The starting design was a 64-residue minibinder, a short strand followed by helices, set against DNA topoisomerase III from Cytophagales, or possibly just one domain of it. Every structure and binding effect described here came from computation, not measurement.

Target sequence: MAVEKTEKAPAADMVLTCPRCKQGQMLKGKTAFGCSRYREGCQFLVPFTIAGKTLTDKNIAQLLQKGKTTKLKGFVSHKTGNKFEAALTINPEGKVVIQFD

Starting binder: NNEIEVNDLFIEYIIEKFYEIKGKKISKEMGSKIFEKYPHIFFEYSDEEIAKKIVKLVEKDFGL

A model of the two together, with the target as the first chain:
Amino acid sequence: MAVEKTEKAPAADMVLTCPRCKQGQMLKGKTAFGCSRYREGCQFLVPFTIAGKTLTDKNIAQLLQKGKTTKLKGFVSHKTGNKFEAALTINPEGKVVIQFD
Amino acid sequence: NNEIEVNDLFIEYIIEKFYEIKGKKISKEMGSKIFEKYPHIFFEYSDEEIAKKIVKLVEKDFGL
Repeated sequence: MAVEKTEKAPAADMVLTCPRCKQGQMLKGKTAFGCSRYREGCQFLVPFTIAGKTLTDKNIAQLLQKGKTTKLKGFVSHKTGNKFEAALTINPEGKVVIQFD
Repeated sequence: NNEIEVNDLFIEYIIEKFYEIKGKKISKEMGSKIFEKYPHIFFEYSDEEIAKKIVKLVEKDFGL
């Protein structure tokens, strides 16, 4: 269903339900996507930049819709400076984790 | 241990910025409390505003 006069809004931006509380909508903030129900206690948050890597909107949409991304390159350990590859996943508690082998 | 919680990165950011601004190193436990009380900081503010806001909130609510 086309709900807007403009085709500019990606479909993923229109229907991203918060994967943690399952009642809020994901909103794009200044530095992160957050749950619209954050004032009701849902603390789900996905930063645009994780471990030095700026996530694309497609990376974030995949995480929110499928509960995981593919393995992504370009992460940098803040403590060592070493680059690493990892997937982003949402664990059973509804928390976003960087998962690496 | 093959995973890192992304919220820990927010907490480390808070600790780092408090150190840069106030010259004091706060604990991970304190950083976690700040994040839990004000997660909206990362949602509502730009990067250039976040550091000053964190310091003001910490001083106001935690007496630091």

The binder held two neighbouring patches. Its Asn2, Ile4 and Val6 made backbone hydrogen bonds with target Phe100, Ile98 and Val96, pairing strand with strand, while its Phe10 lay against target Leu45 and Pro47. From the second helix, Phe42 and Phe43 bonded through their backbones to target Thr31 and Lys30, and Glu44 engaged target Tyr38 and Arg39.

Step 1 combined Leu9Ala and Glu16Asp in the first helix. Leu9 had grazed target Ile50, Ala51 and Ile98, and Glu16 had brushed target His78. In silico, the pair lowered affinity. No reliable pose emerged, though trimming the leucine may have uncovered a nonpolar edge.

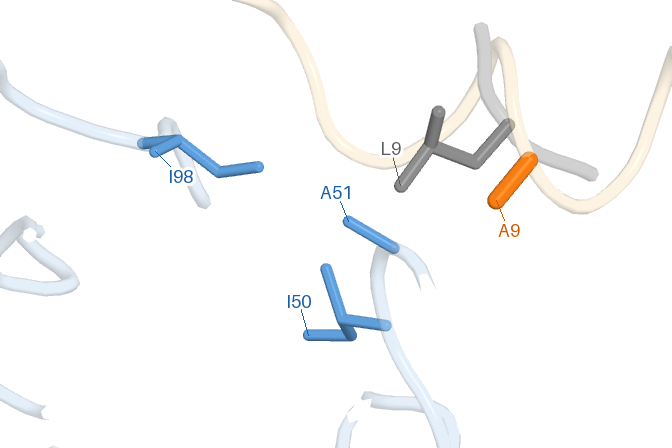
Leu9Ala beside target Ile50, Ala51 and Ile98, with the old side chain gray, the new one orange and target residues blue. Each close-up shows one of several predicted models, with close polar atoms joined by dashes; a bond that most other predictions lack is treated as absent in the text.

Step 2 tried Glu5Gln, where the glutamate rested on target Val97, with Leu9Lys at the same nonpolar edge. Binding dropped sharply, per the model. The pose was uncertain, but swapping an acid and a hydrophobe for an amide and a base could have suited this surface poorly.

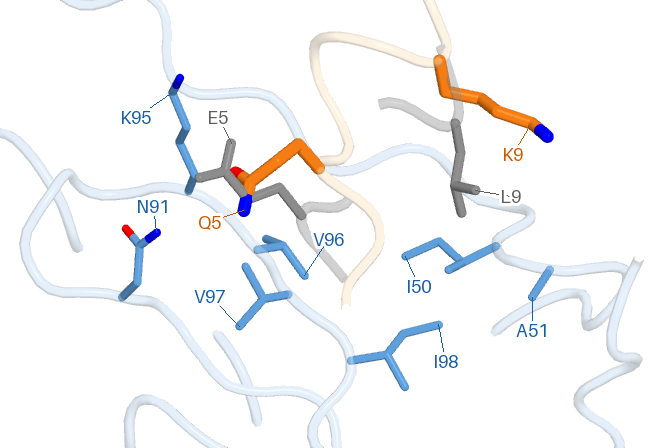
Glu5Gln and Leu9Lys with target Ile50, Lys95, Val97 and Ile98.

Step 3 made Val6Phe and Ser46Gln. Val6 had nestled among target Pro47, Ile50, Val96 and Val97, while Ser46 skimmed target Lys30 and Thr31. Under these edits, predicted affinity fell steeply. The binder could not be placed with confidence; a ring was perhaps too large for the valine's niche.

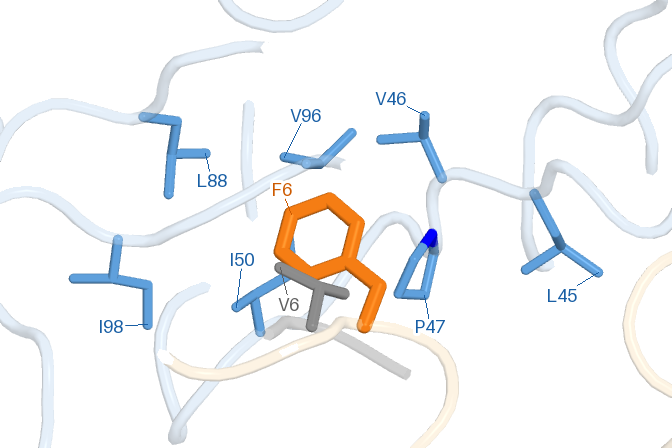
Val6Phe among target Pro47, Ile50, Val96 and Ile98.

Step 4 paired Ile4Ser with Pro39Asp. Ile4 had lain against target Ile98 and Phe100, and Pro39 just reached target Gln43 and Leu45. In silico, affinity was much lower. No dependable pose resulted, but both edits put polar groups near greasy surfaces, a plausible cost.

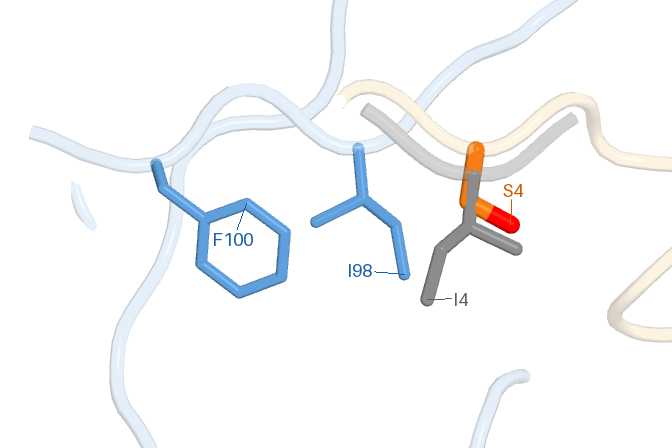
Ile4Ser beside target Ile98 and Phe100.

Step 5 tried Glu3Lys, at a residue leaning on target Val97, and Leu9Ser, at the leucine near target Ile50. Modelled binding dropped. With the pose unresolved, either the charge reversal or the lost hydrophobe could have been responsible.

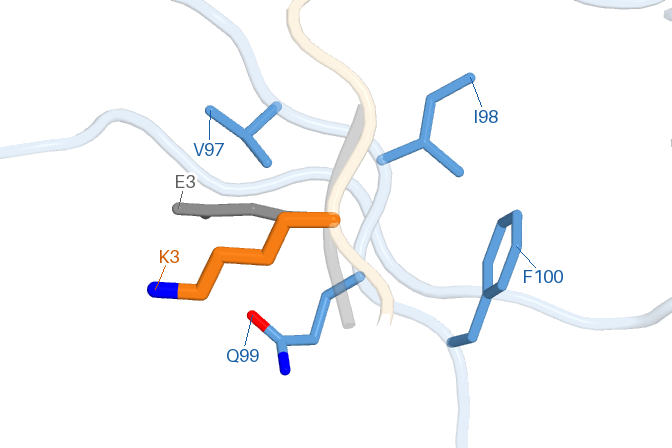
Glu3Lys with target Val97, Ile98 and Gln99.

Step 6 made Ile4Val and Glu5Ala, shortening side chains that met target Ile98 and Phe100, and target Val97, respectively. Predicted affinity went down. The placement was again doubtful, though smaller residues would presumably cover less of the target strand.

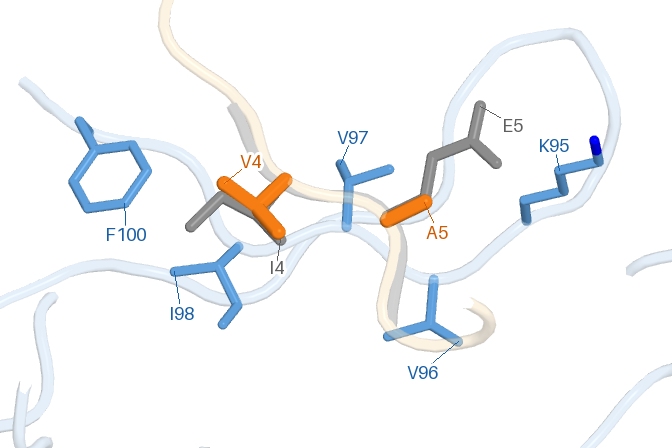
Ile4Val and Glu5Ala along target Lys95 to Phe100.

Step 7 joined Ile4Met, on the paired strand, with Phe43Leu, whose ring had touched target Leu27, Gly29, Gly34 and Tyr38. In silico, the pair raised affinity, and this design became the running best. Met4 kept its backbone bond and its contact with target Phe100. Leu43 left target Leu27 but added Phe33 and Leu45, while binder Phe10 reached target Ala32 and Val46. The leucine may have let the helix settle more closely, although the two edits were not separated.

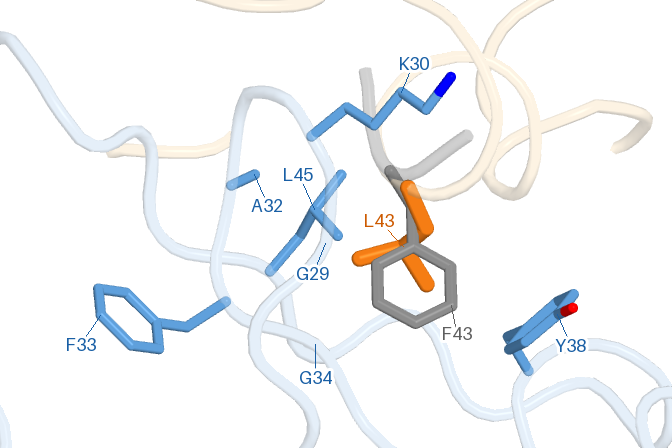
Phe43Leu among target Gly29, Phe33, Gly34, Tyr38 and Leu45.

Step 8 tried Glu3Asp and Asn7Arg. In the running best, Glu3 touched target Val97 and hydrogen-bonded to Gln99, while Asn7 lightly met target Arg20, Gln43 and Leu45. Binding held about steady, per the model, and neither edit was kept. Asp3 lost the hydrogen bond but stayed against both residues, and Arg7 found no lasting partner, suggesting that the lost interactions mattered little.

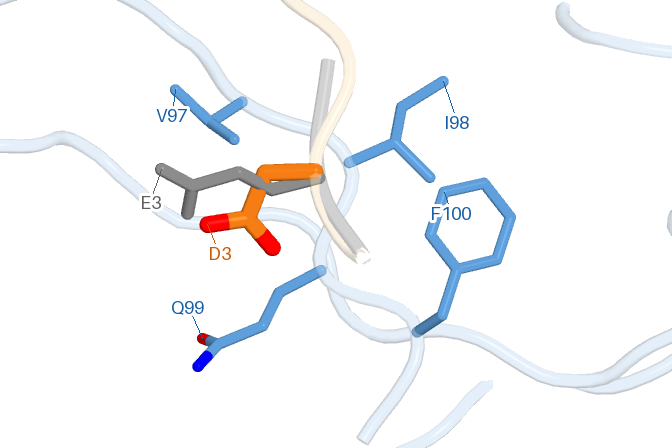
Glu3Asp beside target Val97 and Gln99.

Step 9 made Ile21Val, at a residue with no persistent target contact, and Ile50Leu, where the binder's third helix rested on target Thr31. Predicted affinity went up, and both edits were carried forward. Val21 remained clear of the target and Leu50 only grazed it, while binder Glu36 and Pro39 picked up target Gln43. These contacts did not readily explain the gain; the binder's own helices may have shifted.

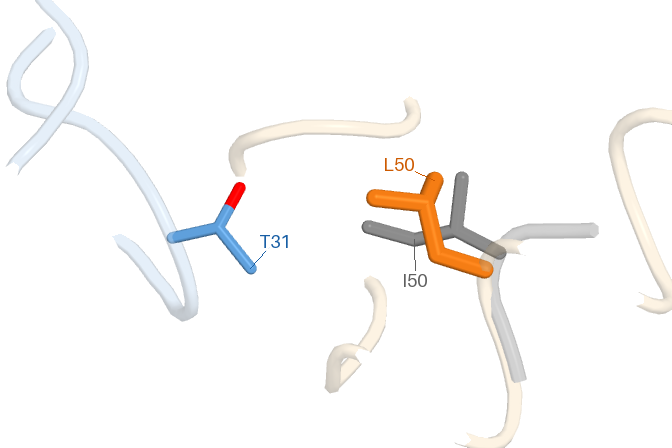
Ile50Leu beside target Thr31.

Step 10 applied Leu43Phe and Leu50Ile. Leu43 had sat among target Gly29, Ala32, Gly34, Tyr38 and Leu45, with Leu50 at the margin of target Thr31. In silico, affinity fell greatly. Phe43 regained target Leu27 but lost Ala32 and Leu45, and binder Phe10 lost target Ala32 and Val46. Since Ile50 made the same faint contact as Leu50, the ring seemed the likelier cause.

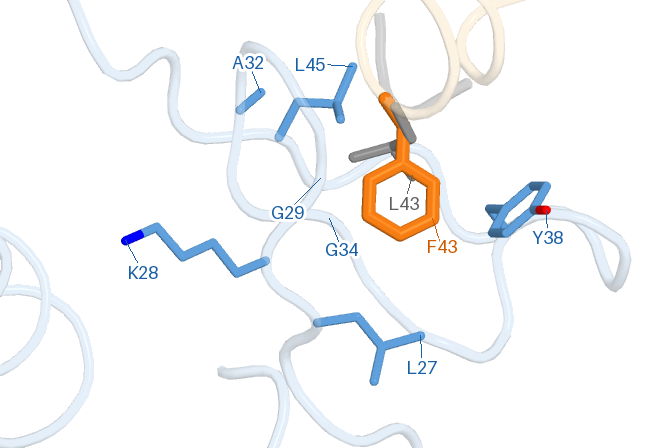
Leu43Phe with target Leu27, Gly29, Ala32, Tyr38 and Leu45.

Step 11 tried Leu9Met and His40Ile, at residues touching target Ile50 and Tyr38, respectively. Modelled binding was essentially unchanged, so the running best stood. Each replacement kept its partner, and binder Glu44 lost its bonds to target Tyr38 and Arg39 while the strand gained polar contacts. Methionine apparently supplied the nonpolar bulk that alanine, serine and lysine had not.

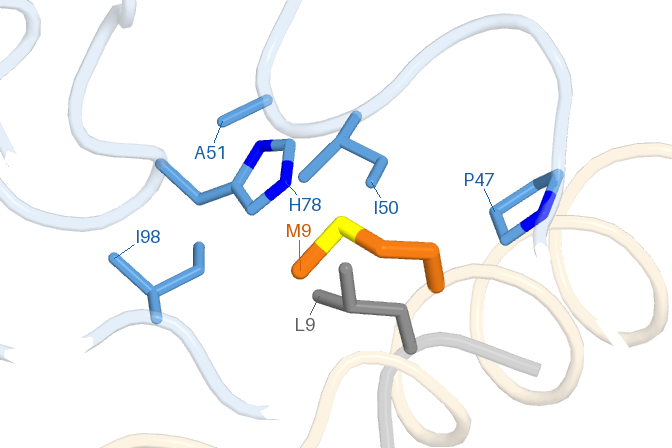
Leu9Met near target Pro47, Ile50 and Ile98.

Step 12 combined Leu43Thr, in the hollow by target Gly34, with Glu44His, replacing a hydrogen bond to target Tyr38 and a salt bridge to Arg39. Predicted affinity went down heavily. Thr43 kept its backbone bond but otherwise met only target Ala32, and His44 made just glancing contact. Because Glu44's bonds had lapsed in step 11 without a net penalty, the underfilled hollow probably mattered more.

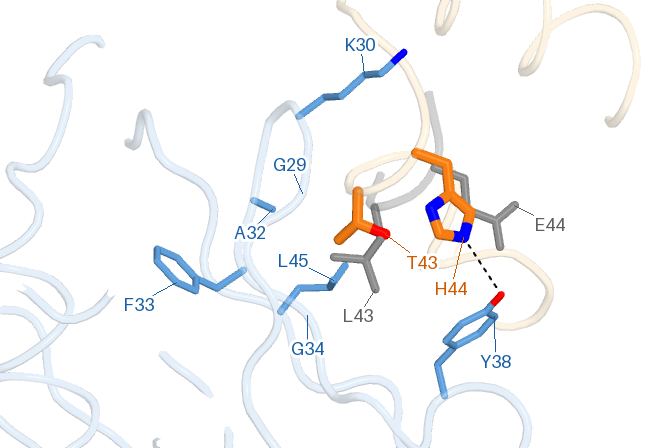
Leu43Thr and Glu44His with target Lys30, Ala32, Gly34 and Tyr38.

Step 13 made Met4Phe and Phe10Tyr. Met4 had rested on target Phe100, and Phe10 on target Ala32, Leu45, Val46 and Pro47. In silico, affinity was far lower. Phe4 added target Ile98, whereas Tyr10 retained only Leu45 and Pro47. A hydroxyl may have been unwelcome on this nonpolar patch, though the new ring at position 4 could also have been at fault.

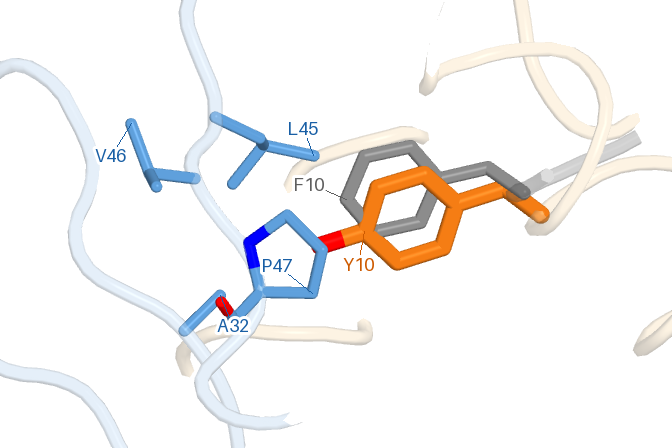
Phe10Tyr against target Ala32, Leu45, Val46 and Pro47.

Step 14 tried Val6Ile, at the valine between target Pro47, Val96 and Ile98, with Leu43Tyr in the hollow. Binding dropped markedly, per the model. Ile6 added target Ile50, but Tyr43 lost target Gly29, and binder Leu9 and Phe10 both shed contacts. Extra bulk at either site may have propped the surfaces apart.

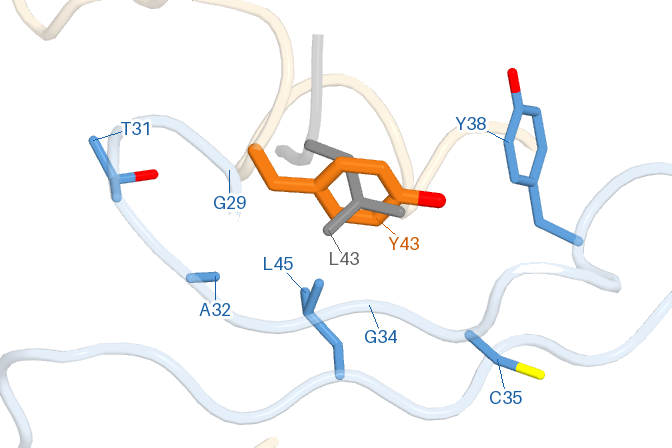
Leu43Tyr among target Gly29, Ala32, Gly34, Tyr38 and Leu45.

Step 15 paired Glu5Arg with Phe42Gln. Glu5 then only skirted target Lys95, Val96 and Val97, and Phe42 held target Thr31 through its backbone. Predicted affinity fell by a wide margin. Arg5 formed a salt bridge with target Glu93 but came close to the like charge of Lys95, while Gln42 kept the backbone bonds and touched target Leu45. Repulsion, or the loss of a ring that supported the binder's fold, may have outweighed the new contacts.

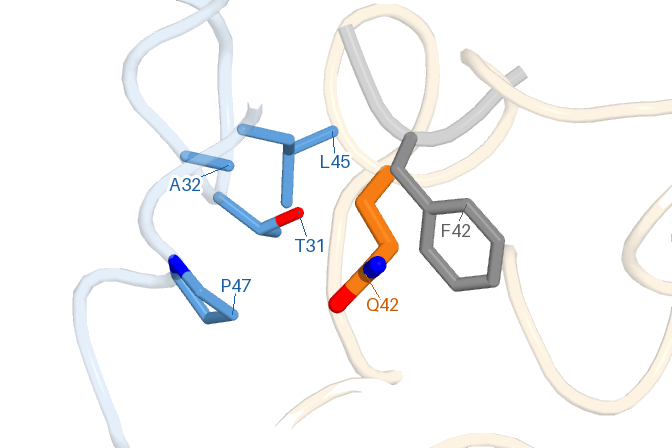
Phe42Gln with target Thr31, Ala32, Leu45 and Pro47.

Step 16 made Phe10Val, at the ring spanning target Ala32 and Leu45 to Pro47, and Pro39Ile, at a residue touching target Gln43. In silico, the pair raised affinity and gave a new running best. Val10 touched only target Leu45, but Ile39 spread across target Tyr38, Gln43 and Leu45, and the binder's strand gained hydrogen bonds to target Asn91 and Gln99. Nonpolar coverage seemed to have moved usefully toward the second helix, though neither edit was tested alone.

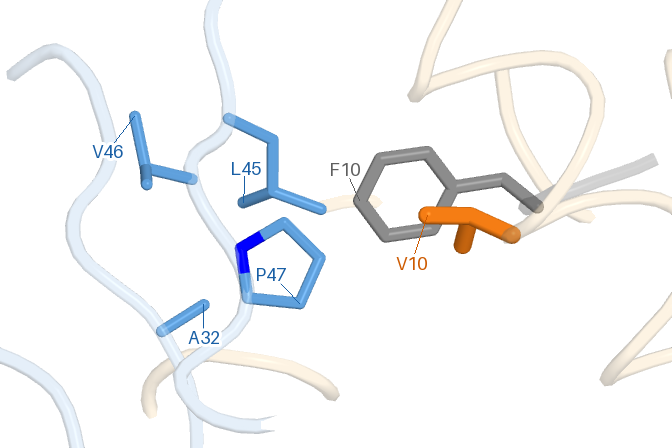
Phe10Val beside target Ala32, Leu45, Val46 and Pro47.

Step 17 tried Glu5Thr, at a residue now salt-bridged to target Lys95, and Tyr19Glu, at one with no regular target contact. Modelled binding dropped. Thr5 still touched the lysine but could not pair with its charge, and binder Asn2 lost its bonds to target Gln99 and Phe100. The strand had probably loosened, though Glu19 might also have unsettled the fold.

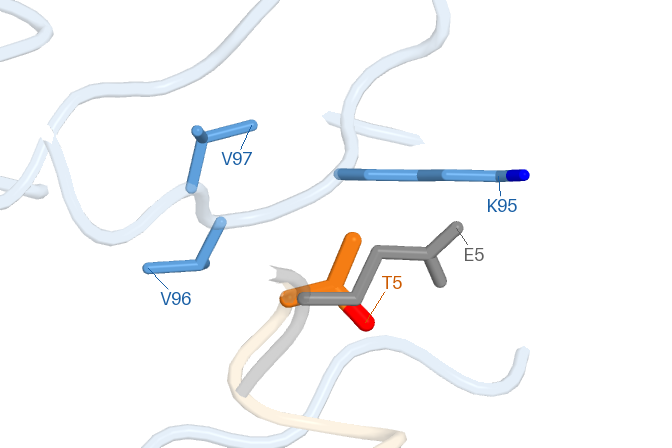
Glu5Thr beside target Lys95, Val96 and Val97.

Step 18 applied Ile39Pro and Leu43Phe. Ile39 had covered target Tyr38, Gln43 and Leu45, and Leu43 had met target Gly29, Gly34 and Tyr38. Predicted affinity went down sharply. Pro39 merely brushed target Tyr38 and Cys42, while Phe43 kept the leucine's partners and added target Leu45. The lost isoleucine surface was a likely cost, and the ring may again have fitted poorly despite its extra contact.

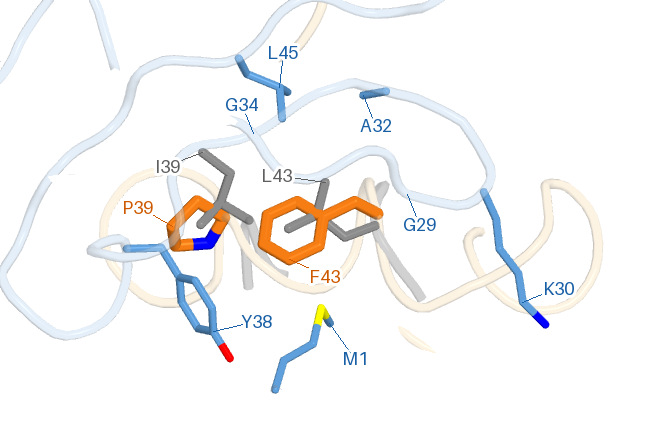
Leu43Phe and Ile39Pro with target Gly29, Gly34, Tyr38 and Leu45.

The best design overall was that of step 16, carrying Ile4Met, Phe10Val, Ile21Val, Pro39Ile, Phe43Leu and Ile50Leu. Its interface was modelled with confidence, and it was predicted to bind far better than the start.

Final binder: NNEMEVNDLVIEYIIEKFYEVKGKKISKEMGSKIFEKYIHIFLEYSDEELAKKIVKLVEKDFGL

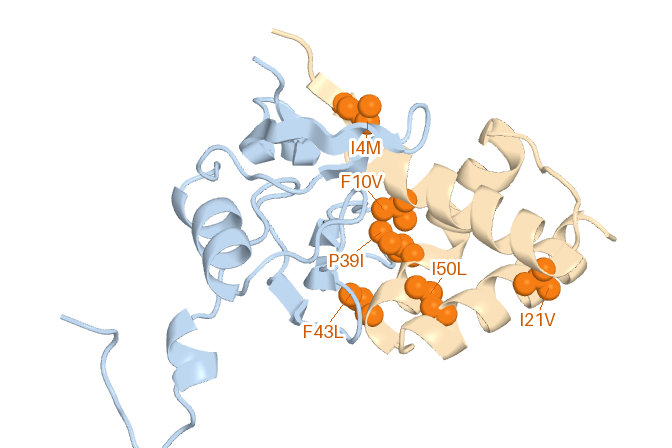
The whole final complex, with the target pale blue, the binder pale orange and side chains that differ from the start as orange spheres.

For this target, the predictions favored backbone pairing at both patches, filled in with moderately sized aliphatic side chains. On the binder's strand and first helix, that meant methionine at 4 against target Phe100, a compact valine at 6, leucine or methionine at 9, and acids at 3 and 5, the latter facing target Lys95. On the second helix it meant isoleucine at 39 over target Tyr38 and Leu45, accompanied by valine at 10, with phenylalanine retained at 42 and leucine at 43 in the hollow by target Gly29 and Gly34. The predictions disfavored designs with rings or threonine at 43, larger residues at 6, tyrosine at 10, small or polar residues at 4 and 9, and positive charges at 3 or 5. Because the edits always came in pairs, these preferences remained inferences, with leucine at 43 the most consistently supported.